Substitutions in a minibinder against an HD/PDEase domain protein

The target is an HD/PDEase domain-containing protein from Bacillota.

Target sequence: MDKINEIFNSNKYKNLLKELEEIEKDRKFCKHNLEHFLSMSRIAYIKVLENNLNVSKDVIYAIGLLHDIGRVLEYKQGIPHHKGSLILSEEILKETSYTEEEKSLIYKCIEAHRSEEDQDELIEIIYKSDKLSRECFSCKAEKECYWNKEKKNMIIKY

Starting binder sequence: QTQDERVAEIKRKASAGFAKIRALLLLERAAGDRAAREEAKYHVMYVGHYLDDTDDERLYPYFRMAFFLLYGLSKGASADELLAILQ

This is the structural model for those sequences.
């Protein structure tokens, strides 16, 4: 957890979270906030363990914390969020104790924005965990939400 | 349904949503109708949510428009400023 907290406690990451919260303050639909990032991370790491993948908790949580911070750049500059997340992640991880091998895997997963054409088990776990993190069964905007019945998480699975 | 057909459908729905948003912003500007502003906000959020779930480069101009509107709304942009985004 020490590496994960190097990300979380960095001034750059804290400022990005604050800016994202301000931009999305009136958003009725799924927000991009720390609660989502951590929920996704926990689900992804459970799945990594269930599938016996050799990927550390530090790497999985870094992906969860960093994969959507590029939304700030998307809102402000129109840069696709996966590209913005890569730029910002490189800046943040440079100041951490993550190894180059760990960083390379983190960047690979952040860059992979494929929905269904997934050839990598880890990338598929990350994508599915991102969707599963949304608690549609308790969402105040559920009946207005564009997600179809099959996409909505109406029961607890993780 | 093919990816080309899905993209075409999304473009039609997003365009209809942007047209609705434009009409509501014009009403706000003309009549000071705050309910029109709130309805426009809802539709911007809805179109943004619909577009956010699709990952195709052909849709990026639509994404950019929706996200610029969301950002403008978060900053309290005037109807004129938001209408400029829809041009």
């Amino acid at each position: 957890m020490d590496k994960i907290n190097e990300i979380f406690n960095s001034n750059k990451y804290k400022n990005l979270l604050k800016e994202l919260e301000e931009i999305e303050k009136d958003r009725k639909f799924c927000k991009h906030n720390l609660e989502h990032f951590l929920s996704m991370s926990r689900i992804a790491y459970i799945k990594v363990l269930e599938n016996n993948l050799n990927v550390s908790k530090d790497v999985i949580y870094a992906i969860g914390l960093l994969h959507d911070i590029g939304r700030v750049l998307e809102y402000k500059q129109g840069i696709p969020h996966h590209k913005g997340s890569l730029i910002l992640s490189e800046e943040i991880l440079k100041e951490t104790s993550y190894t180059e091998e760990e960083k390379s895997l983190i960047y690979k997963c952040i860059e992979a924005h494929r929905s269904e054409e997934d050839q990598d088990e880890l990338i598929e776990i990350i994508y599915k965990s991102d969707k599963l993190s949304r608690e549609c069964f308790s969402c105040k905007a559920e009946k207005e939400c564009y997600w179809n019945k099959e996409k909505k998480n109406m029961i607890i699975k993780y | 349904q093919t990816q080309d057909e899905r993209v075409a459908e999304i473009k039609r729905k997003a365009s209809a949503g942007f047209a609705k948003i434009r009409a509501l912003l014009l009403l706000e500007r003309a009549a000071g109708d705050r309910a029109a502003r709130e309805e426009a906000k809802y539709h911007v959020m809805y179109v943004g949510h619909y577009l956010d779930d699709t990952d195709d480069e052909r849709l990026y101009p639509y994404f950019r428009m929706a996200f610029f509107l969301l950002y403008g709304l978060s900053k309290g942009a005037s109807a004129d400023e938001l209408l400029a985004i829809l041009q």

All structures and outcomes here are computed predictions, and none has been checked by experiment.

The first mutant, made with the starting binder as the template, is F68R in helix 3, where the phenylalanine rests against target Q77 and G78. It is predicted to engage the target about as strongly as the template. The arginine only grazes target Y75, and binder M45 loses contact with target K28. The ring's packing seems dispensable, but with nothing gained, F68 stays.

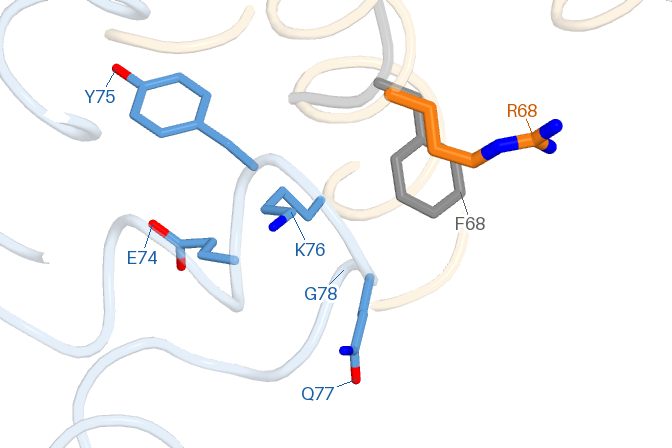
F68R near target Y75, Q77 and G78, with the old side chain in gray, the new one in orange and target residues in blue. In every panel, a dashed line is a polar contact in that particular model; the discussion ignores those that don't recur across predictions.

Farther along helix 3, S74D replaces a serine that touches target I23. With this substitution, the modelled complex is weaker. The mutant cannot be placed reliably on the target, so any explanation is tentative, but a larger, charged group may fit poorly against isoleucine.

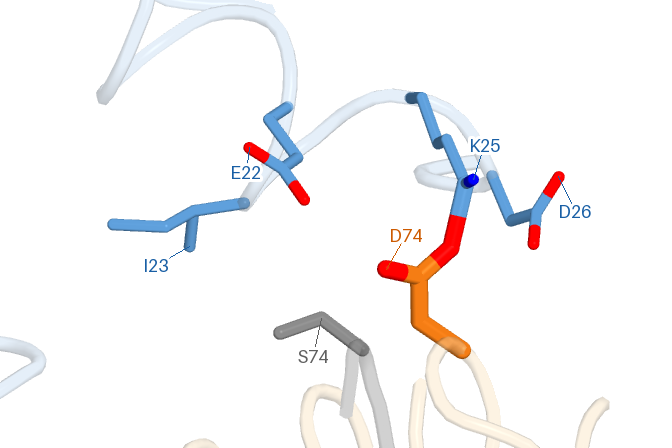
S74D with target E22, I23, K25 and D26.

In helix 2, Y42E removes a tyrosine lying against target K28. Predicted engagement remains roughly steady. The glutamate forms a salt bridge with K28 but also approaches the negative charge of target E144. Binder Y46 gains a hydrogen bond to E144, and binder H49 gains one to the backbone of target Y146. These gains may simply offset the repulsion and lost packing, and Y42 is retained.

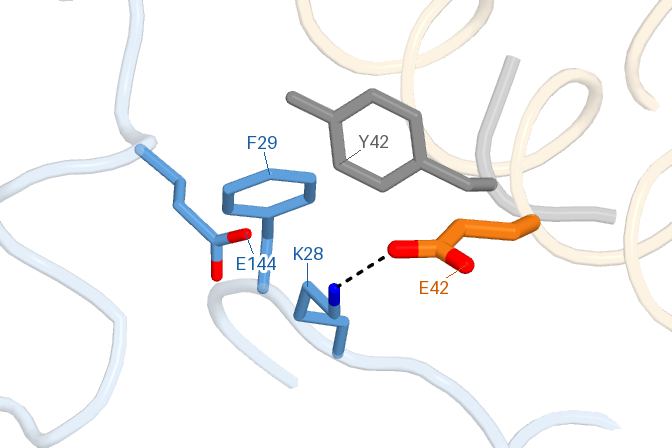
Y42E with target K28, F29 and E144.

One turn along, Y46M changes a tyrosine that contacts target F29 and Y146. Recognition of the target is expected to continue much as before, so the template stands. Methionine keeps the F29 contact but not the one with Y146. Among other shifts, binder D52 picks up a salt bridge to target R27. A long nonpolar side chain appears to be an adequate stand-in for the ring.

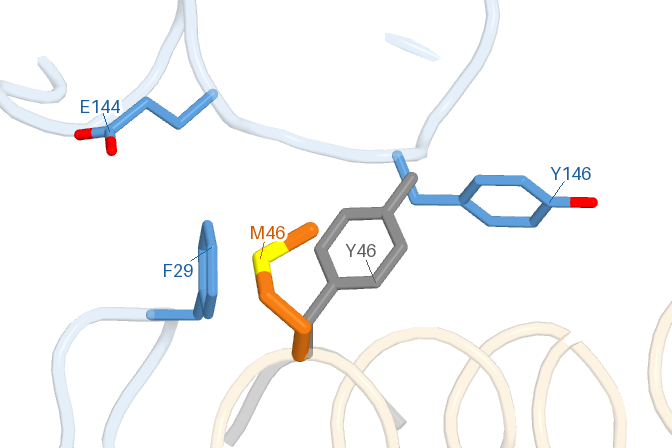
Y46M with target F29, E144 and Y146.

H49Y alters a helix 2 histidine nestled among target loop residues F29, C145 and Y146. The substitution is predicted to be unfavorable for binding. There is no dependable model of the new contacts, though tyrosine may be too long for a space that accommodates the smaller histidine ring.

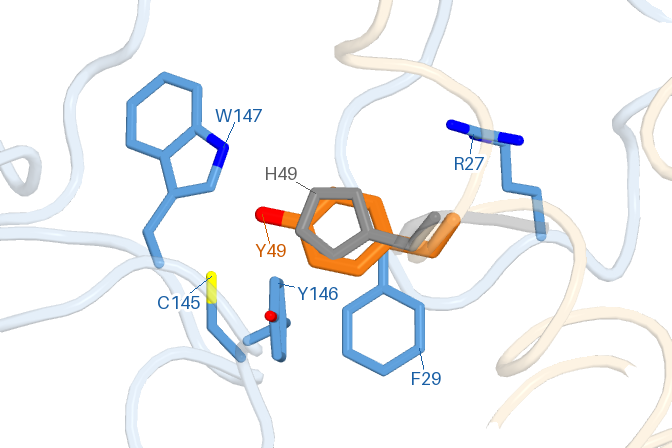
H49Y with target F29, C145, Y146 and W147.

D53N removes the charge from a helix 2 aspartate that forms salt bridges with target K131 and K151. In the calculations, this mutant engages the target about as strongly as the template and is not kept. Asparagine lies against target Y146 and W147 and has a backbone hydrogen bond with K151. These contacts may make up for the lost ion pairs, which often contribute little when exposed to water.

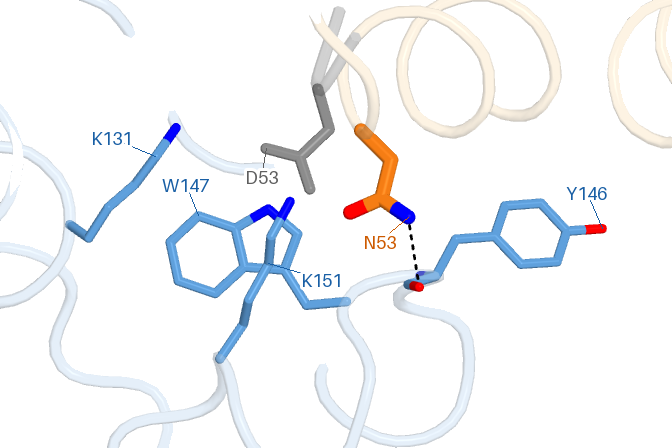
D53N with target K131, Y146, W147 and K151.

Y50E puts glutamate in place of a helix 2 tyrosine that leans on target Y146. When it is introduced, the predicted complex is weaker. The bound arrangement is uncertain, but a carboxylate is costly to strip of water and is plausibly a poor partner for the face of an aromatic ring.

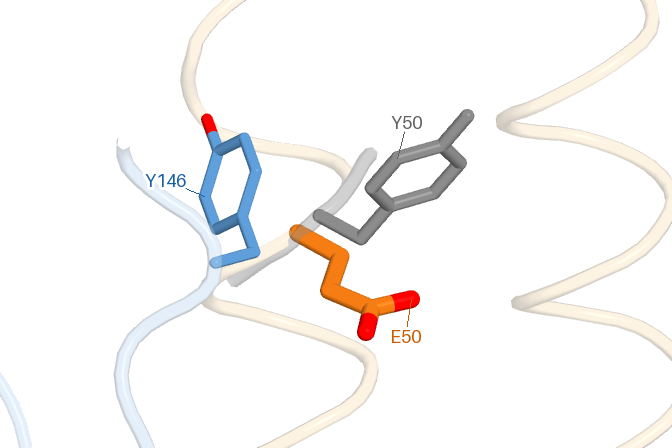
Y50E beside target Y146.

Y46A cuts the binder tyrosine that touches target F29 and Y146 down to a methyl group. Computed engagement fades, and no trustworthy placement emerges. Since methionine is tolerated here, the likely requirement is enough nonpolar length to reach F29, which alanine lacks.

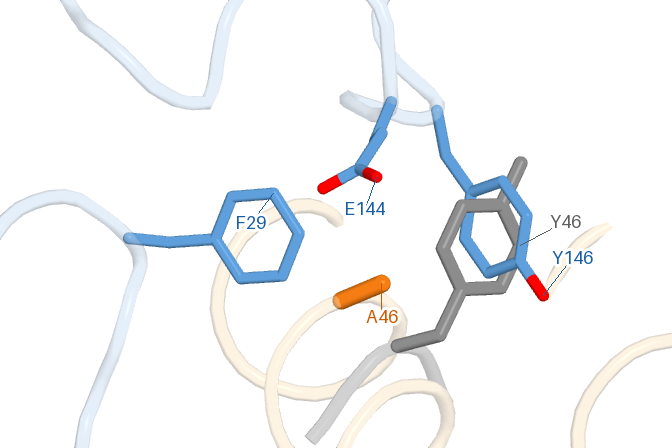
Y46A with target F29, E144 and Y146.

Still on the starting template, L70T replaces a helix 3 leucine that contacts target Y75. Recognition is predicted to improve greatly, and this mutant becomes the template. Threonine also contacts Y75, while binder D52 no longer sits close to the like charge of target E74. That repulsion also disappears with Y42E and Y46M, without a net benefit, so the contacts do not explain a gain this large. Perhaps the smaller side chain lets the helix settle more comfortably.

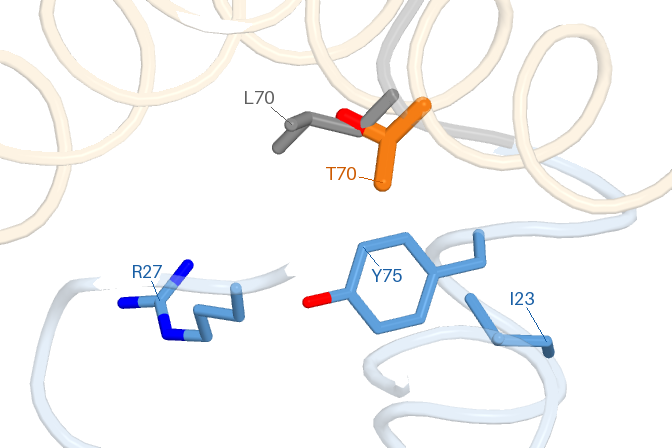
L70T with target I23, R27 and Y75.

With T70 in place, R64K changes a helix 3 arginine that lies against target loop residue G78. The substitution is modelled as essentially neutral for binding. Lysine makes the same contact, suggesting that the guanidinium group has no special role here. The template keeps R64.

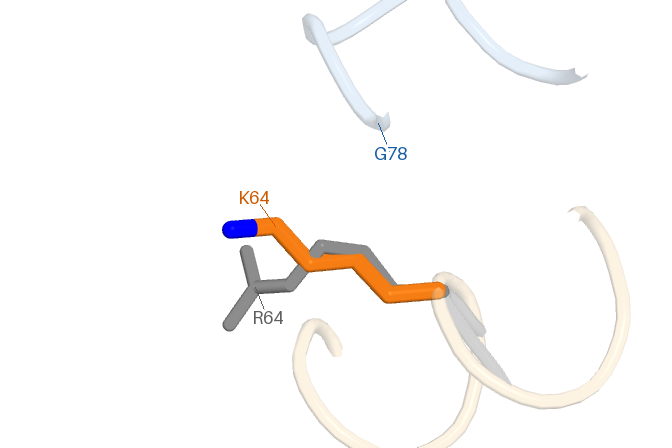
R64K beside target G78.

S74H swaps the binder serine next to target I23 for histidine. This mutant is predicted to engage the target less strongly than the template. Histidine touches target E22 and I23 and hydrogen bonds to the E22 backbone, so the contacts alone do not account for the loss. Taken with S74D, the result suggests that this position needs a small side chain.

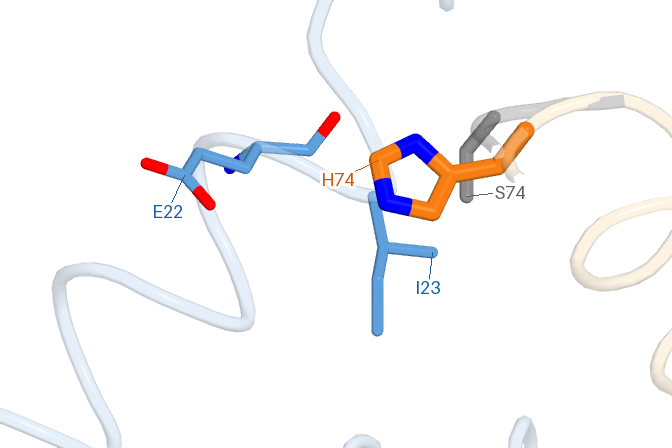
S74H with target E22 and I23.

F63R replaces a helix 3 phenylalanine that has no consistent contact with the target. With arginine there, the computed complex is tighter, and R63 joins T70 in the template. The new side chain forms a salt bridge with target E74 and a hydrogen bond to target H81. It also comes near the positive charge of target R71, but the favorable polar contacts apparently outweigh that cost.

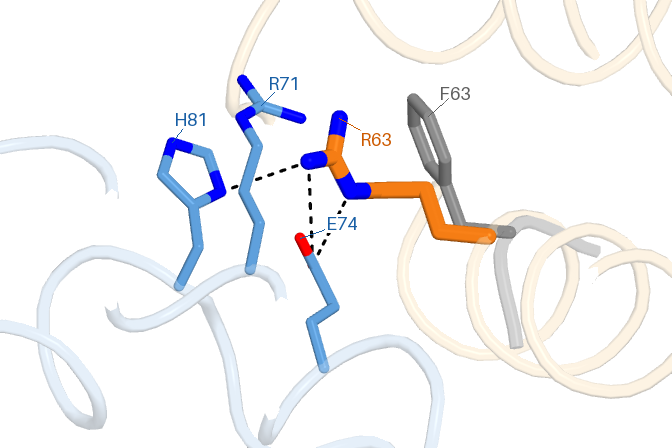
F63R with target R71, E74 and H81.

R63E reverses the charge of that binder arginine, the partner of target E74 and H81. Predicted engagement fades sharply, so R63 stays. Glutamate finds no lasting contact, even with target R71 in the neighborhood. Phenylalanine has none either, but an acid may also be repelled by E74, which seems to set the charge preference at this spot.

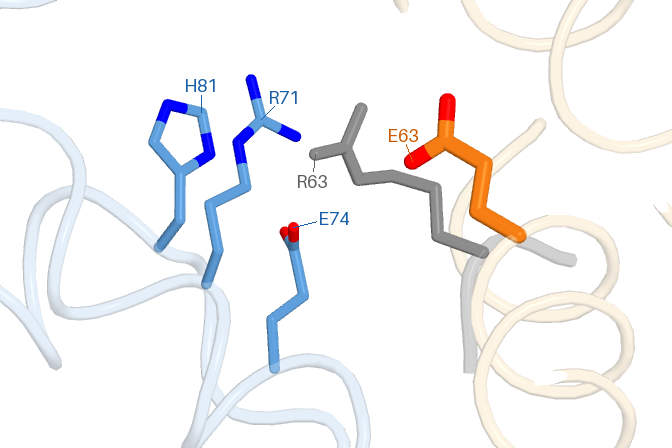
R63E with target R71, E74 and H81.

Back in helix 2, K41H replaces a lysine that forms a salt bridge with target D26. Recognition is expected to continue largely unaltered, and K41 is retained. Histidine rests against D26, while binder D55 gains a salt bridge to target R114 and binder F68 gains contact with target Y75. Either the original ion pair matters little or these contacts compensate.

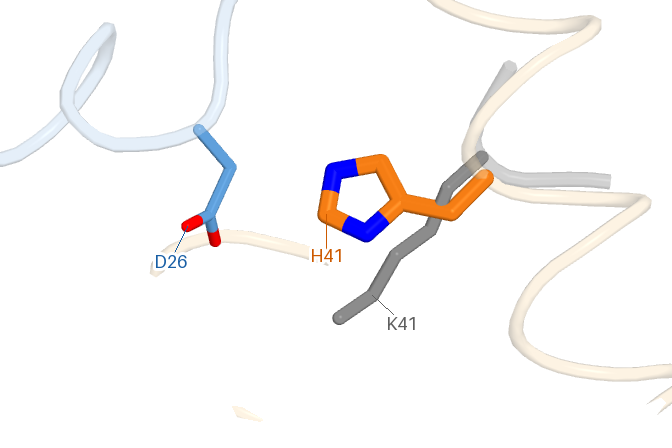
K41H beside target D26.

Y50V puts a short, branched side chain where the binder tyrosine meets target Y146. The substitution is predicted to be favorable for binding and is carried forward with R63 and T70. Valine still touches Y146, and binder helix 1 now joins in: E9 hydrogen bonds to that target tyrosine, while I10 and K13 pack against it. Removing the bulky ring probably gives helix 1 access, and valine, unlike glutamate, preserves a nonpolar surface.

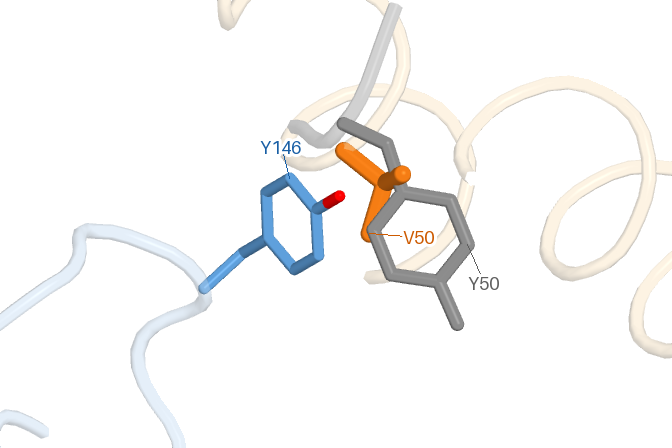
Y50V beside target Y146.

Y60L changes a helix 3 tyrosine that sits against target P80. The mutant is modelled as engaging the target less strongly than the template. Leucine loses P80 and only brushes target G78. Hydrogen bonds also vanish elsewhere, from binder E9, D53 and R63 to target Y146, K151 and H81, respectively. Aromatic rings pair well with proline, and this pairing may help hold the whole binder in position.

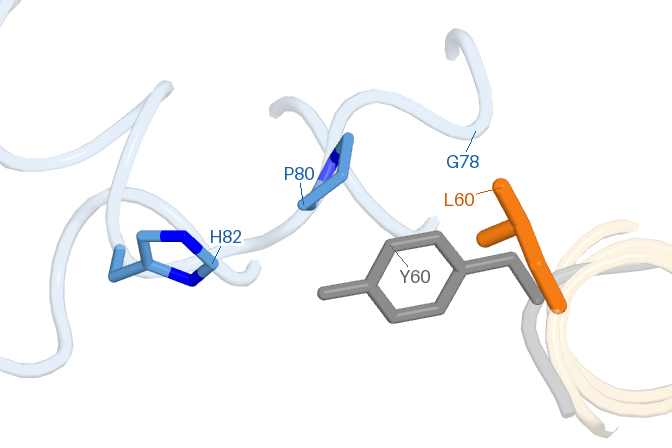
Y60L with target G78, P80 and H82.

In helix 1, K13N shortens the lysine that lies along target Y146. The predicted complex is about as tight as before, leaving the template unchanged. Asparagine hardly reaches Y146, and binder D52 gains a salt bridge to target R27. The lysine's packing seems to be a minor or replaceable contribution.

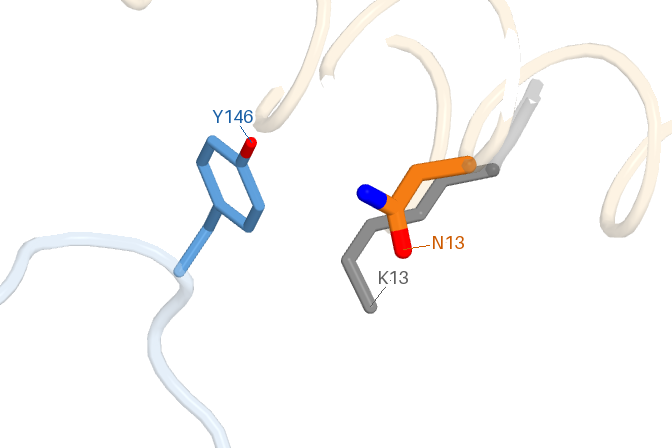
K13N beside target Y146.

M45W enlarges a helix 2 methionine that spans target loop residues D26, R27, K28 and F29. Computed engagement remains about level, so M45 stays. Tryptophan keeps D26, R27 and F29 and trades K28 for target E24, which suggests that this part of the surface has room for a large ring.

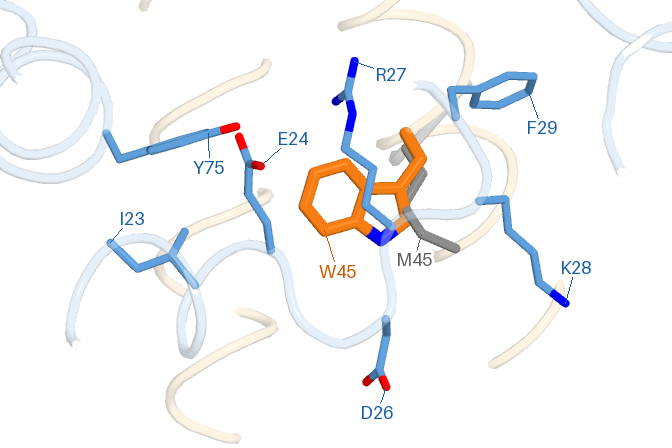
M45W with target E24, D26, R27, K28 and F29.

The best design in the series carries Y50V, F63R and L70T. It ranks far above the starting binder in predicted binding, and its interface is modelled with confidence.

Final binder sequence: QTQDERVAEIKRKASAGFAKIRALLLLERAAGDRAAREEAKYHVMYVGHVLDDTDDERLYPYRRMAFFLTYGLSKGASADELLAILQ

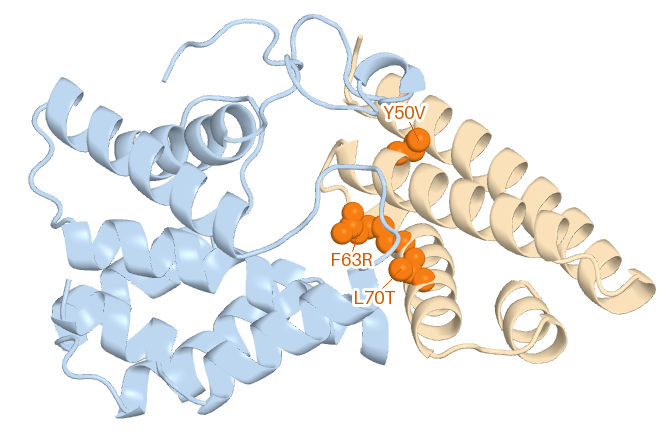
The whole final complex, with the target in pale blue, the binder in pale orange and the side chains that differ from the start as orange spheres.

Against this target, the predictions favor a binder whose helix 2 covers the target's D26 to F29 loop and Y146. On the binder, that means a sizable nonpolar side chain at 45, tyrosine or methionine at 46, histidine at 49 and a compact hydrophobic residue such as valine at 50, with helix 1 also reaching target Y146. Along helix 3, they favor tyrosine at 60 against target P80, arginine at 63 for target E74 and H81, threonine over leucine at 70 beside target Y75, and a small serine at 74 against target I23. Binder D52 pairs with target R71, and binder F67 and Y71 pack around target Y75, though none of these positions is varied.

Binder positions 13, 41, 42, 53, 64 and 68 accept the alternatives tried with little predicted effect, even where a salt bridge comes or goes. The models argue against an acid at 50, 63 or 74, extra bulk at 49 or 74, alanine at 46 and leucine in place of the aromatic ring at 60.